Client: The target is a HicA family toxin from a type II toxin-antitoxin system of Alphaproteobacteria.

Target sequence: MAPPSTLLERMKRNPAGDWTIADVELLCRQHGLLFRPGKETSHAHAKHPRAEDILTIPARRPIKPVYIRGLVRYIERHGAIE

Starting minibinder: SRKKELLKKIKKFADENMSKKLANQLKKYVEDEFDKLSISDMLEDVLFFSMSSEPAIQFVKDFLQ

A model of the two together, with the target as the first chain:
Amino acid sequence: MAPPSTLLERMKRNPAGDWTIADVELLCRQHGLLFRPGKETSHAHAKHPRAEDILTIPARRPIKPVYIRGLVRYIERHGAIE
Amino acid sequence: SRKKELLKKIKKFADENMSKKLANQLKKYVEDEFDKLSISDMLEDVLFFSMSSEPAIQFVKDFLQ
């Protein structure tokens, strides 16, 4: 029996799923990203500690696929912390 | 206004203390969301983008003085 797929693998396979900002936060925690939820702007921010760039993600459910794909690519680019 | 003063100070701080890419992201974000962000939000943005570096903490302290 194959091992259960990770959250990263599931988001990569299906960026158009019903993903929430809570799913994004969980993925960030799993991969060592700093995460700050939005307040009045409805945008969240995620940053890898060693990255030169940050992600800004609109928090409206469902998270649009472009941001899910961007998050996956960002994590894969900086995944050495894992 | 004090919020507009903060915006100018943030742009200078970002250019002097952050990578070019990160500085441009911070500047663009606070400019684009200026009407929605409080002063407190903008200071928190500086801290988060800088990972609470010592210069960013001092910047916040200096502004709030």

Consultant: All structures and binding changes discussed here are computed predictions, not laboratory measurements.

Client: What does Leu22Glu/Tyr29His do? In the binder's second helix, Leu22 rests against the target's Lys47 and Ile54, while Tyr29 hydrogen-bonds to target Thr41 and lies against His43, His45 and Thr56.

Consultant: Computed binding drops sharply, and no reliable complex emerges. Putting a charge beside Ile54 and shrinking the aromatic ring could each be costly, but their effects can't be separated.

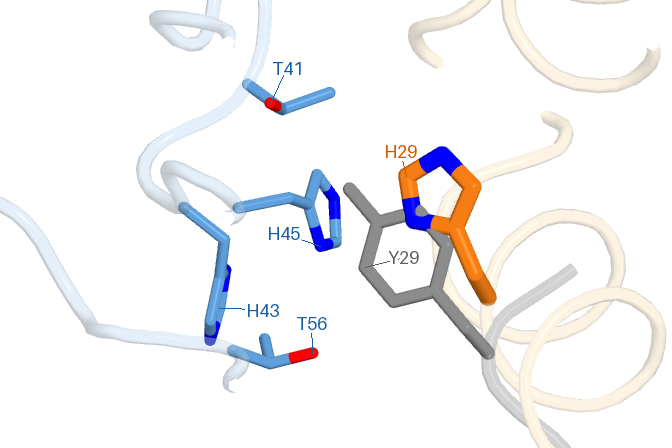
Tyr29His beside target Thr41, His43, His45 and Thr56, with the old side chain gray, the new one orange and target residues blue. Dashes in these pictures mark polar contacts in a single prediction; the text goes by what most predictions agree on, which may be fewer bonds.

Client: And Lys36Gln? This lysine, in the same binder helix, only grazes the target's Glu40 and Thr41.

Consultant: It ranks worse than the starting design, with an uncertain placement. Losing a positive charge near Glu40 may matter, though such light contact explains little.

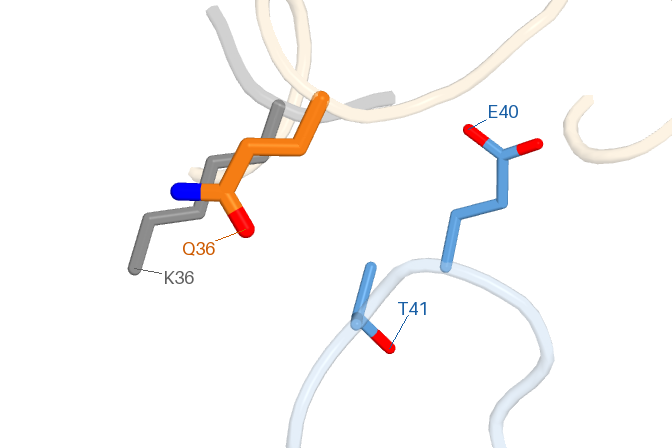
Lys36Gln with target Glu40 and Thr41.

Client: Tyr29Thr/Glu33Thr replaces the binder's tyrosine along with a nearby glutamate that brushes target His43. How does it fare?

Consultant: It comes out behind in the prediction, without a dependable binding mode. Threonine is probably too short to cover the histidines as tyrosine does, although the mutation at 33 may contribute.

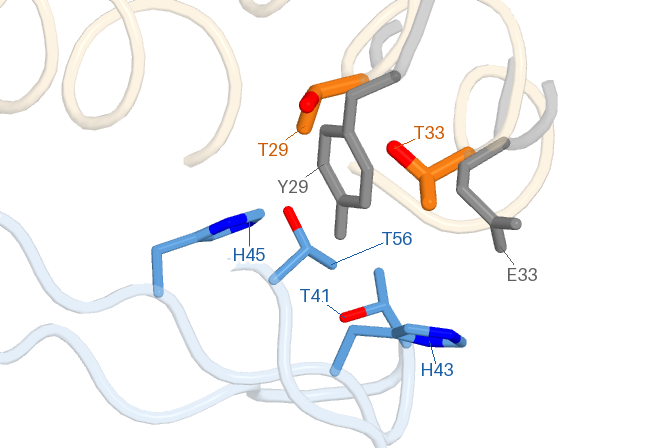
Tyr29Thr/Glu33Thr with target Thr41, His43, His45 and Thr56.

Client: What about Leu22Met/Glu44Tyr? Leu22 sits on target Lys47 and Ile54, and Glu44, in the binder's third helix, forms salt bridges with target Arg36 and Lys39.

Consultant: The pair is expected to hurt a great deal, and the binder finds no convincing position. Tyrosine gives up the charge pairing, and flexible methionine may fit less snugly than leucine. Either could be responsible.

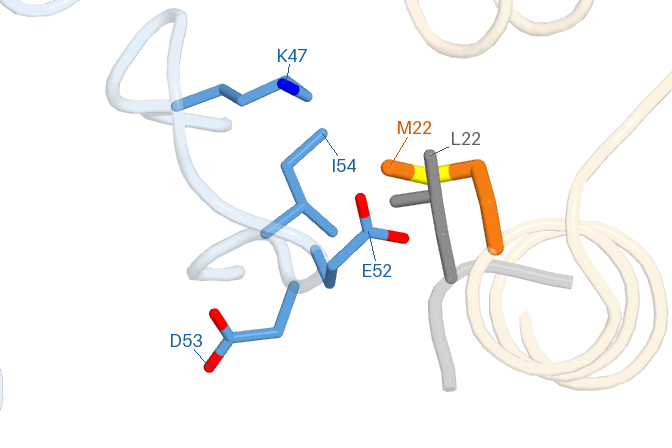
Leu22Met with target Lys47, Glu52, Asp53 and Ile54.

Client: How about Gln25Leu/Phe48Trp? The binder's Gln25 touches target Asp53 and Ile54 and hydrogen-bonds to the Ile54 backbone. Phe48, in the third helix, nestles among target Leu34, Phe35, Arg36, His45, Lys47 and Ile54.

Consultant: This design ranks far worse, with no trustworthy docking. Leucine's side chain can't make that hydrogen bond, and tryptophan may be too bulky for the site.

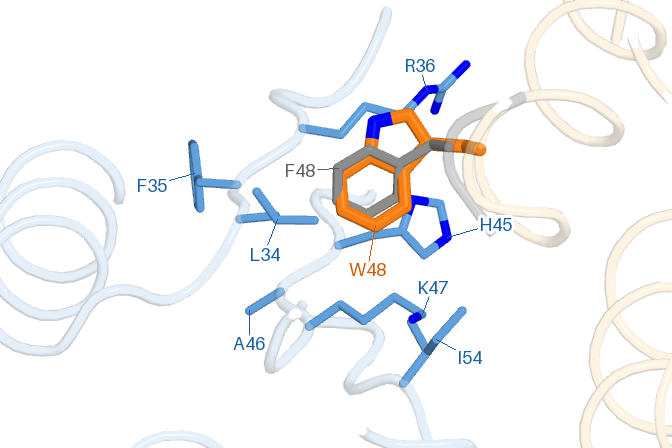
Phe48Trp with target Leu34, Phe35, Arg36, His45, Lys47 and Ile54.

Client: And Leu37Ile/Glu44Asp? Leu37, in a binder loop, leans on target Thr41, and Glu44 pairs with target Arg36 and Lys39.

Consultant: Computed binding goes up, so this becomes the working design. Ile37 still touches Thr41, and the shorter Asp44 keeps only the Lys39 salt bridge. The binder's Tyr29 also loses its hydrogen bond to Thr41. These contacts don't account for the gain, and neither mutation can be credited alone.

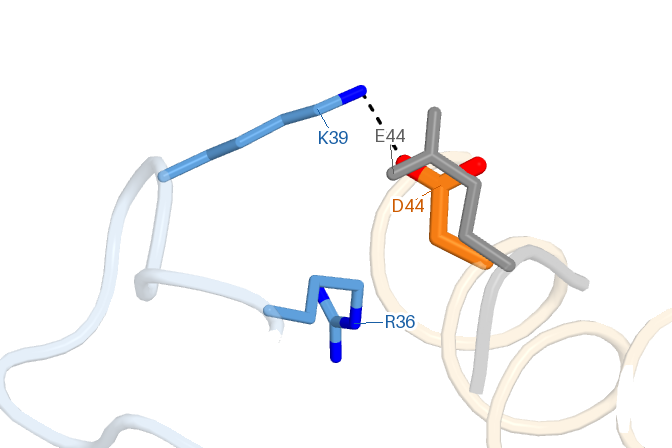
Glu44Asp with target Arg36 and Lys39.

Client: What happens with Lys21Gln/Asp45Val on top of that? Lys21, in the binder's second helix, makes a salt bridge with target Asp53, and Asp45, in the third, makes one with target Arg36.

Consultant: It comes out ahead in the prediction, and both mutations join the working design. The two salt bridges go: Gln21 still lies against Asp53, while Val45 hardly reaches Arg36. Elsewhere, Tyr29 regains its bond to target Thr41, binder Leu22 forms a backbone-to-backbone hydrogen bond with target Glu52, and binder Ser38 gains a backbone hydrogen bond with target Glu40. The binder may settle better overall, and exposed salt bridges are often worth little because water competes for the charges.

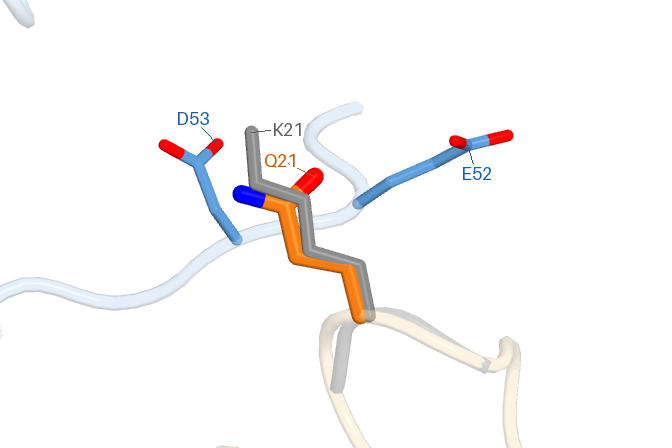
Lys21Gln with target Glu52 and Asp53.

Client: Take Tyr29Arg/Glu33Lys. The binder's Tyr29 again bonds to target Thr41 and covers His43, His45 and Thr56, while Glu33 skims Thr41 and His43.

Consultant: That ranks much worse than the working design, and its placement is unreliable. Arginine may be a poor stand-in for the aromatic ring, and the added positive charge may be unwelcome on a target already rich in basic residues.

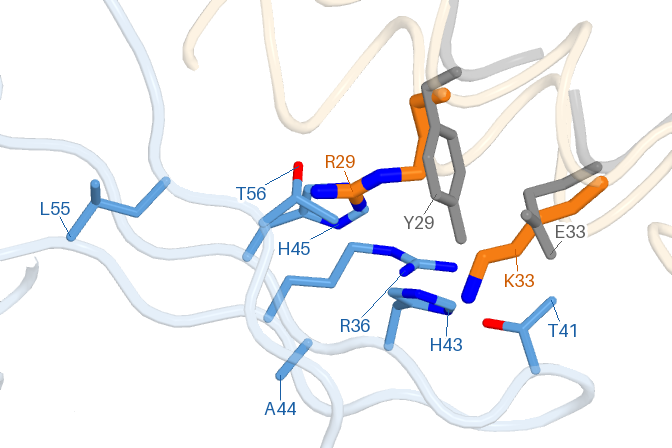
Tyr29Arg/Glu33Lys laid onto the earlier design's pose, with target Arg36, Thr41, His43, His45 and Thr56.

Client: What of Phe13Tyr/Phe49Met? Phe13, in the binder's first helix, has no consistent contact with the target. Phe49, in the third, presses against target His45 and Ile54.

Consultant: Computed binding falls steeply. Met49 keeps Ile54 but loses His45, and the binder's Leu22 and Met51 both lose touch with target Lys47. The ring at 49 plausibly supports the surrounding packing. Tyr13 likewise makes no lasting target contact, though it could disturb the binder's own fold.

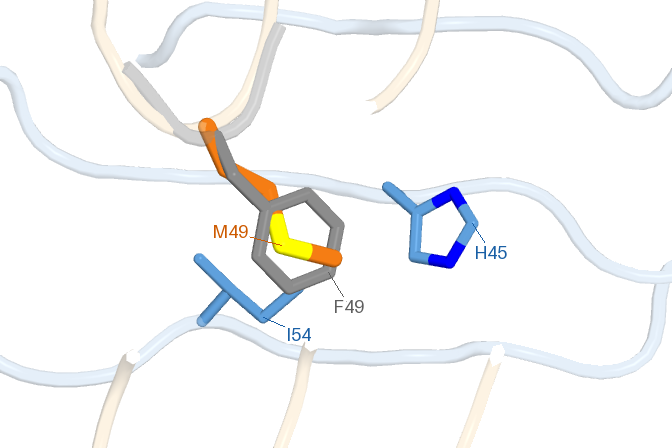
Phe49Met with target His45 and Ile54.

Client: And Phe48Glu alone? It replaces the binder ring surrounded by target Leu34, Phe35, Arg36, His45, Lys47 and Ile54.

Consultant: The mutation is expected to hurt, and the binder docks differently. Glu48 now lies against target Pro58, Lys64 and Tyr67, with a salt bridge to Lys64, a hydrogen bond to Tyr67 and a backbone hydrogen bond with His43. The original site probably favors a nonpolar ring over a charge, and the new polar contacts apparently don't compensate.

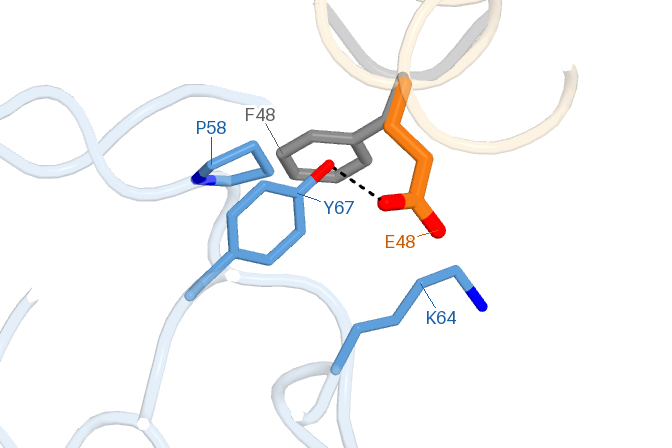
Phe48Glu with target Pro58, Lys64 and Tyr67, the old binder laid onto the new pose.

Client: How does Asp41Pro/Phe48Asn do? Besides that same phenylalanine, it changes Asp41 in the binder's third helix, which forms a salt bridge with target Arg36 and touches the like-charged Glu40.

Consultant: It lands far behind in the prediction, with no well-defined complex. Proline removes the charge and constrains the backbone, while small, polar asparagine is unlikely to fill the space phenylalanine leaves.

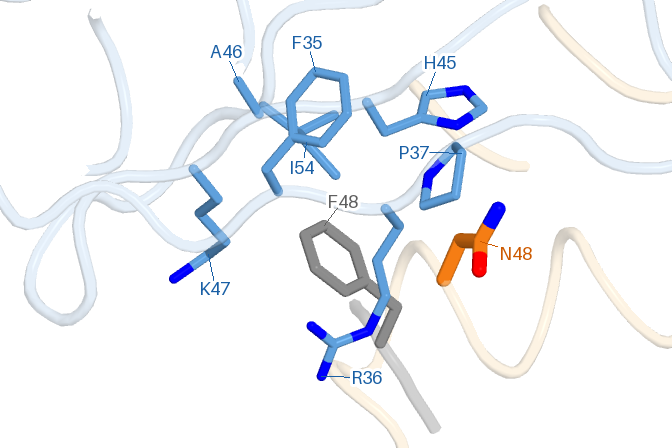
Phe48Asn with target Phe35, Arg36, His45, Lys47 and Ile54.

Client: What about Glu33Gln/Phe49Asn? The binder's Glu33 lightly touches target Thr41 and His43, and Phe49 rests on target His45 and Ile54.

Consultant: It ranks far worse, and the prediction can't place the binder with confidence. Losing the ring at 49 is the likelier cause, in line with the Phe49Met design, but neither design isolates that position.

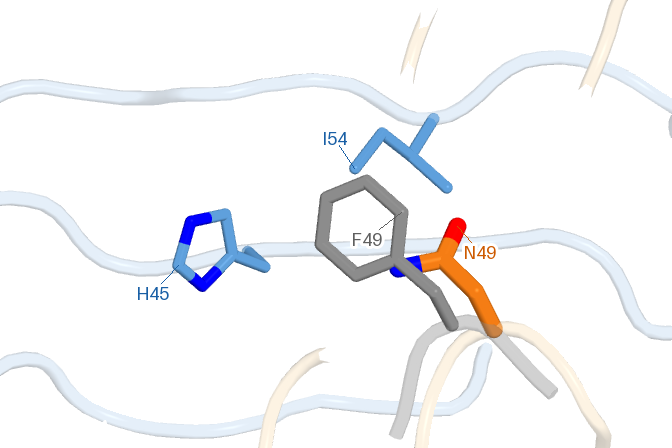
Phe49Asn with target His45 and Ile54.

Client: Phe48Leu puts an aliphatic side chain where the binder's ring meets target Leu34, Ile54 and their neighbors. What is the result?

Consultant: Computed binding goes down a long way, leaving no credible pose. As a single mutation, it suggests that being hydrophobic isn't enough here. The site seems to need phenylalanine's size and flat shape.

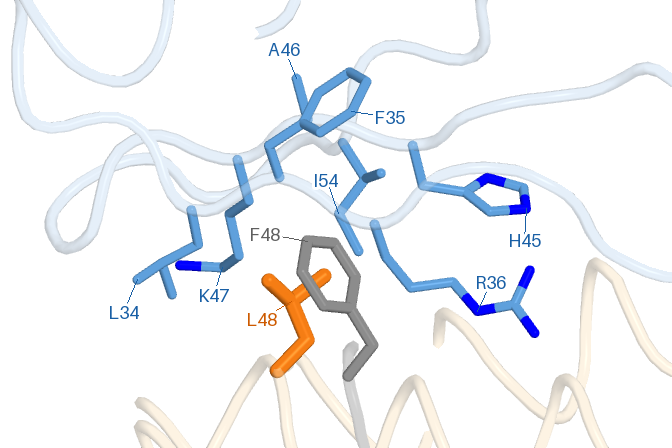
Phe48Leu with target Leu34, Phe35, Arg36, His45, Lys47 and Ile54.

Client: And Asp41Glu, lengthening the binder acid that pairs with target Arg36 and sits against Glu40?

Consultant: It is expected to help, and it enters the working design. Glu41 keeps the Arg36 salt bridge and remains against Glu40, while binder Phe48 and Met51 lose contact with target Lys47. The extra methylene may allow a more comfortable approach to Arg36, though the contacts themselves show no clear reason for the gain.

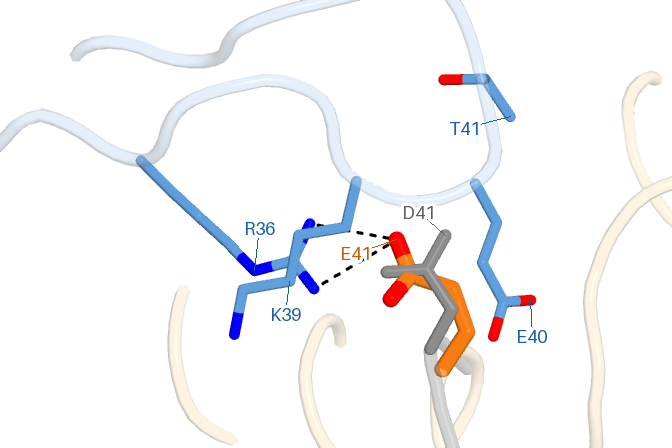
Asp41Glu with target Arg36, Lys39, Glu40 and Thr41.

Client: What does Glu41Arg do, given that this binder glutamate lies by both the target's positive Arg36 and its negative Glu40?

Consultant: The design falls well behind in the prediction, with no reliable docking. Arginine could in principle pair with Glu40, but it also replaces attraction to Arg36 with repulsion. Arg36 appears to be the more important partner.

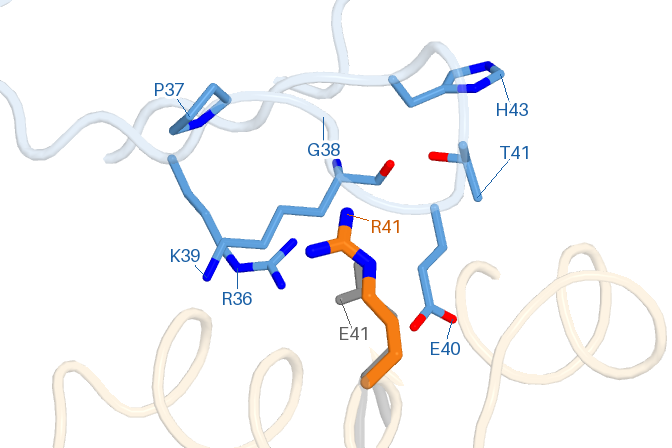
Glu41Arg laid onto the earlier design's pose, with target Arg36, Lys39, Glu40 and Thr41.

Client: And Tyr29Gln/Glu41Arg? That changes the binder tyrosine lying over target His43 and His45 as well as the glutamate paired with Arg36.

Consultant: It ranks far worse than the working design, and its pose is doubtful. Glu41Arg does that by itself, so we learn little about Gln29 except that it offers no rescue.

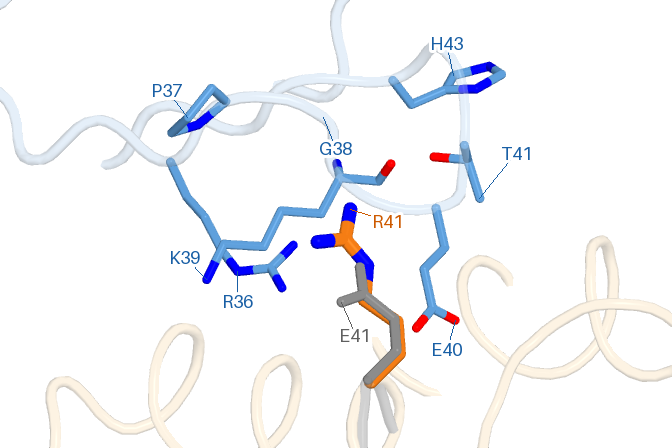
Glu41Arg, from the double mutant laid onto the earlier design's pose, with target Arg36, Lys39, Glu40 and Thr41.

Client: Which design is best overall?

Consultant: The one carrying Lys21Gln/Leu37Ile/Asp41Glu/Glu44Asp/Asp45Val. It ranks far better than the start, and its interface is predicted with confidence.

Final sequence: SRKKELLKKIKKFADENMSKQLANQLKKYVEDEFDKISISEMLDVVLFFSMSSEPAIQFVKDFLQ

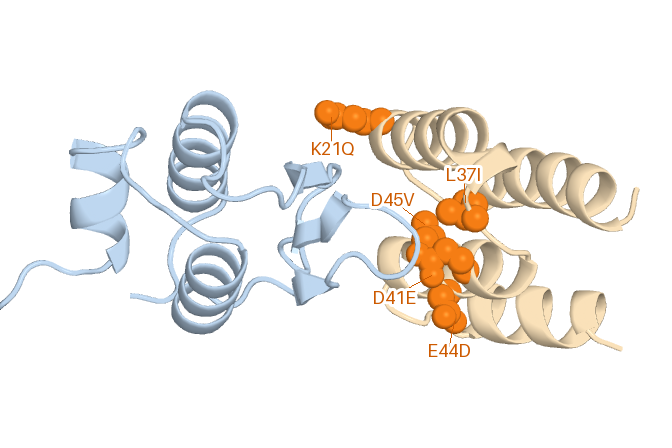
The whole final complex, with the target pale blue, the binder pale orange and side chains that differ from the start as orange spheres.

Client: So what does this target want from a binder?

Consultant: The predictions favor aromatic side chains against the target's strands. The clearest case is binder Phe48, packed among target Leu34, Phe35, Arg36, His45 and Ile54. They also favor keeping Phe49 on target His45 and Ile54, and Tyr29 across His43, His45 and Thr56 with its hydrogen bond to Thr41. The same goes for nonpolar Leu22 against target Ile54 and for Gln25 bonded to that residue's backbone. The evidence at 22, 25, 29 and 49 comes only from paired mutations, so it is less firm.

Around this core, the predictions favor an acid at binder position 41 facing target Arg36, with glutamate ahead of aspartate, and retaining the binder's Lys36. The starting salt bridges from positions 21 and 45 appear dispensable. They weigh against a positive charge at 41 and against replacing the aromatic rings, even with other hydrophobic side chains.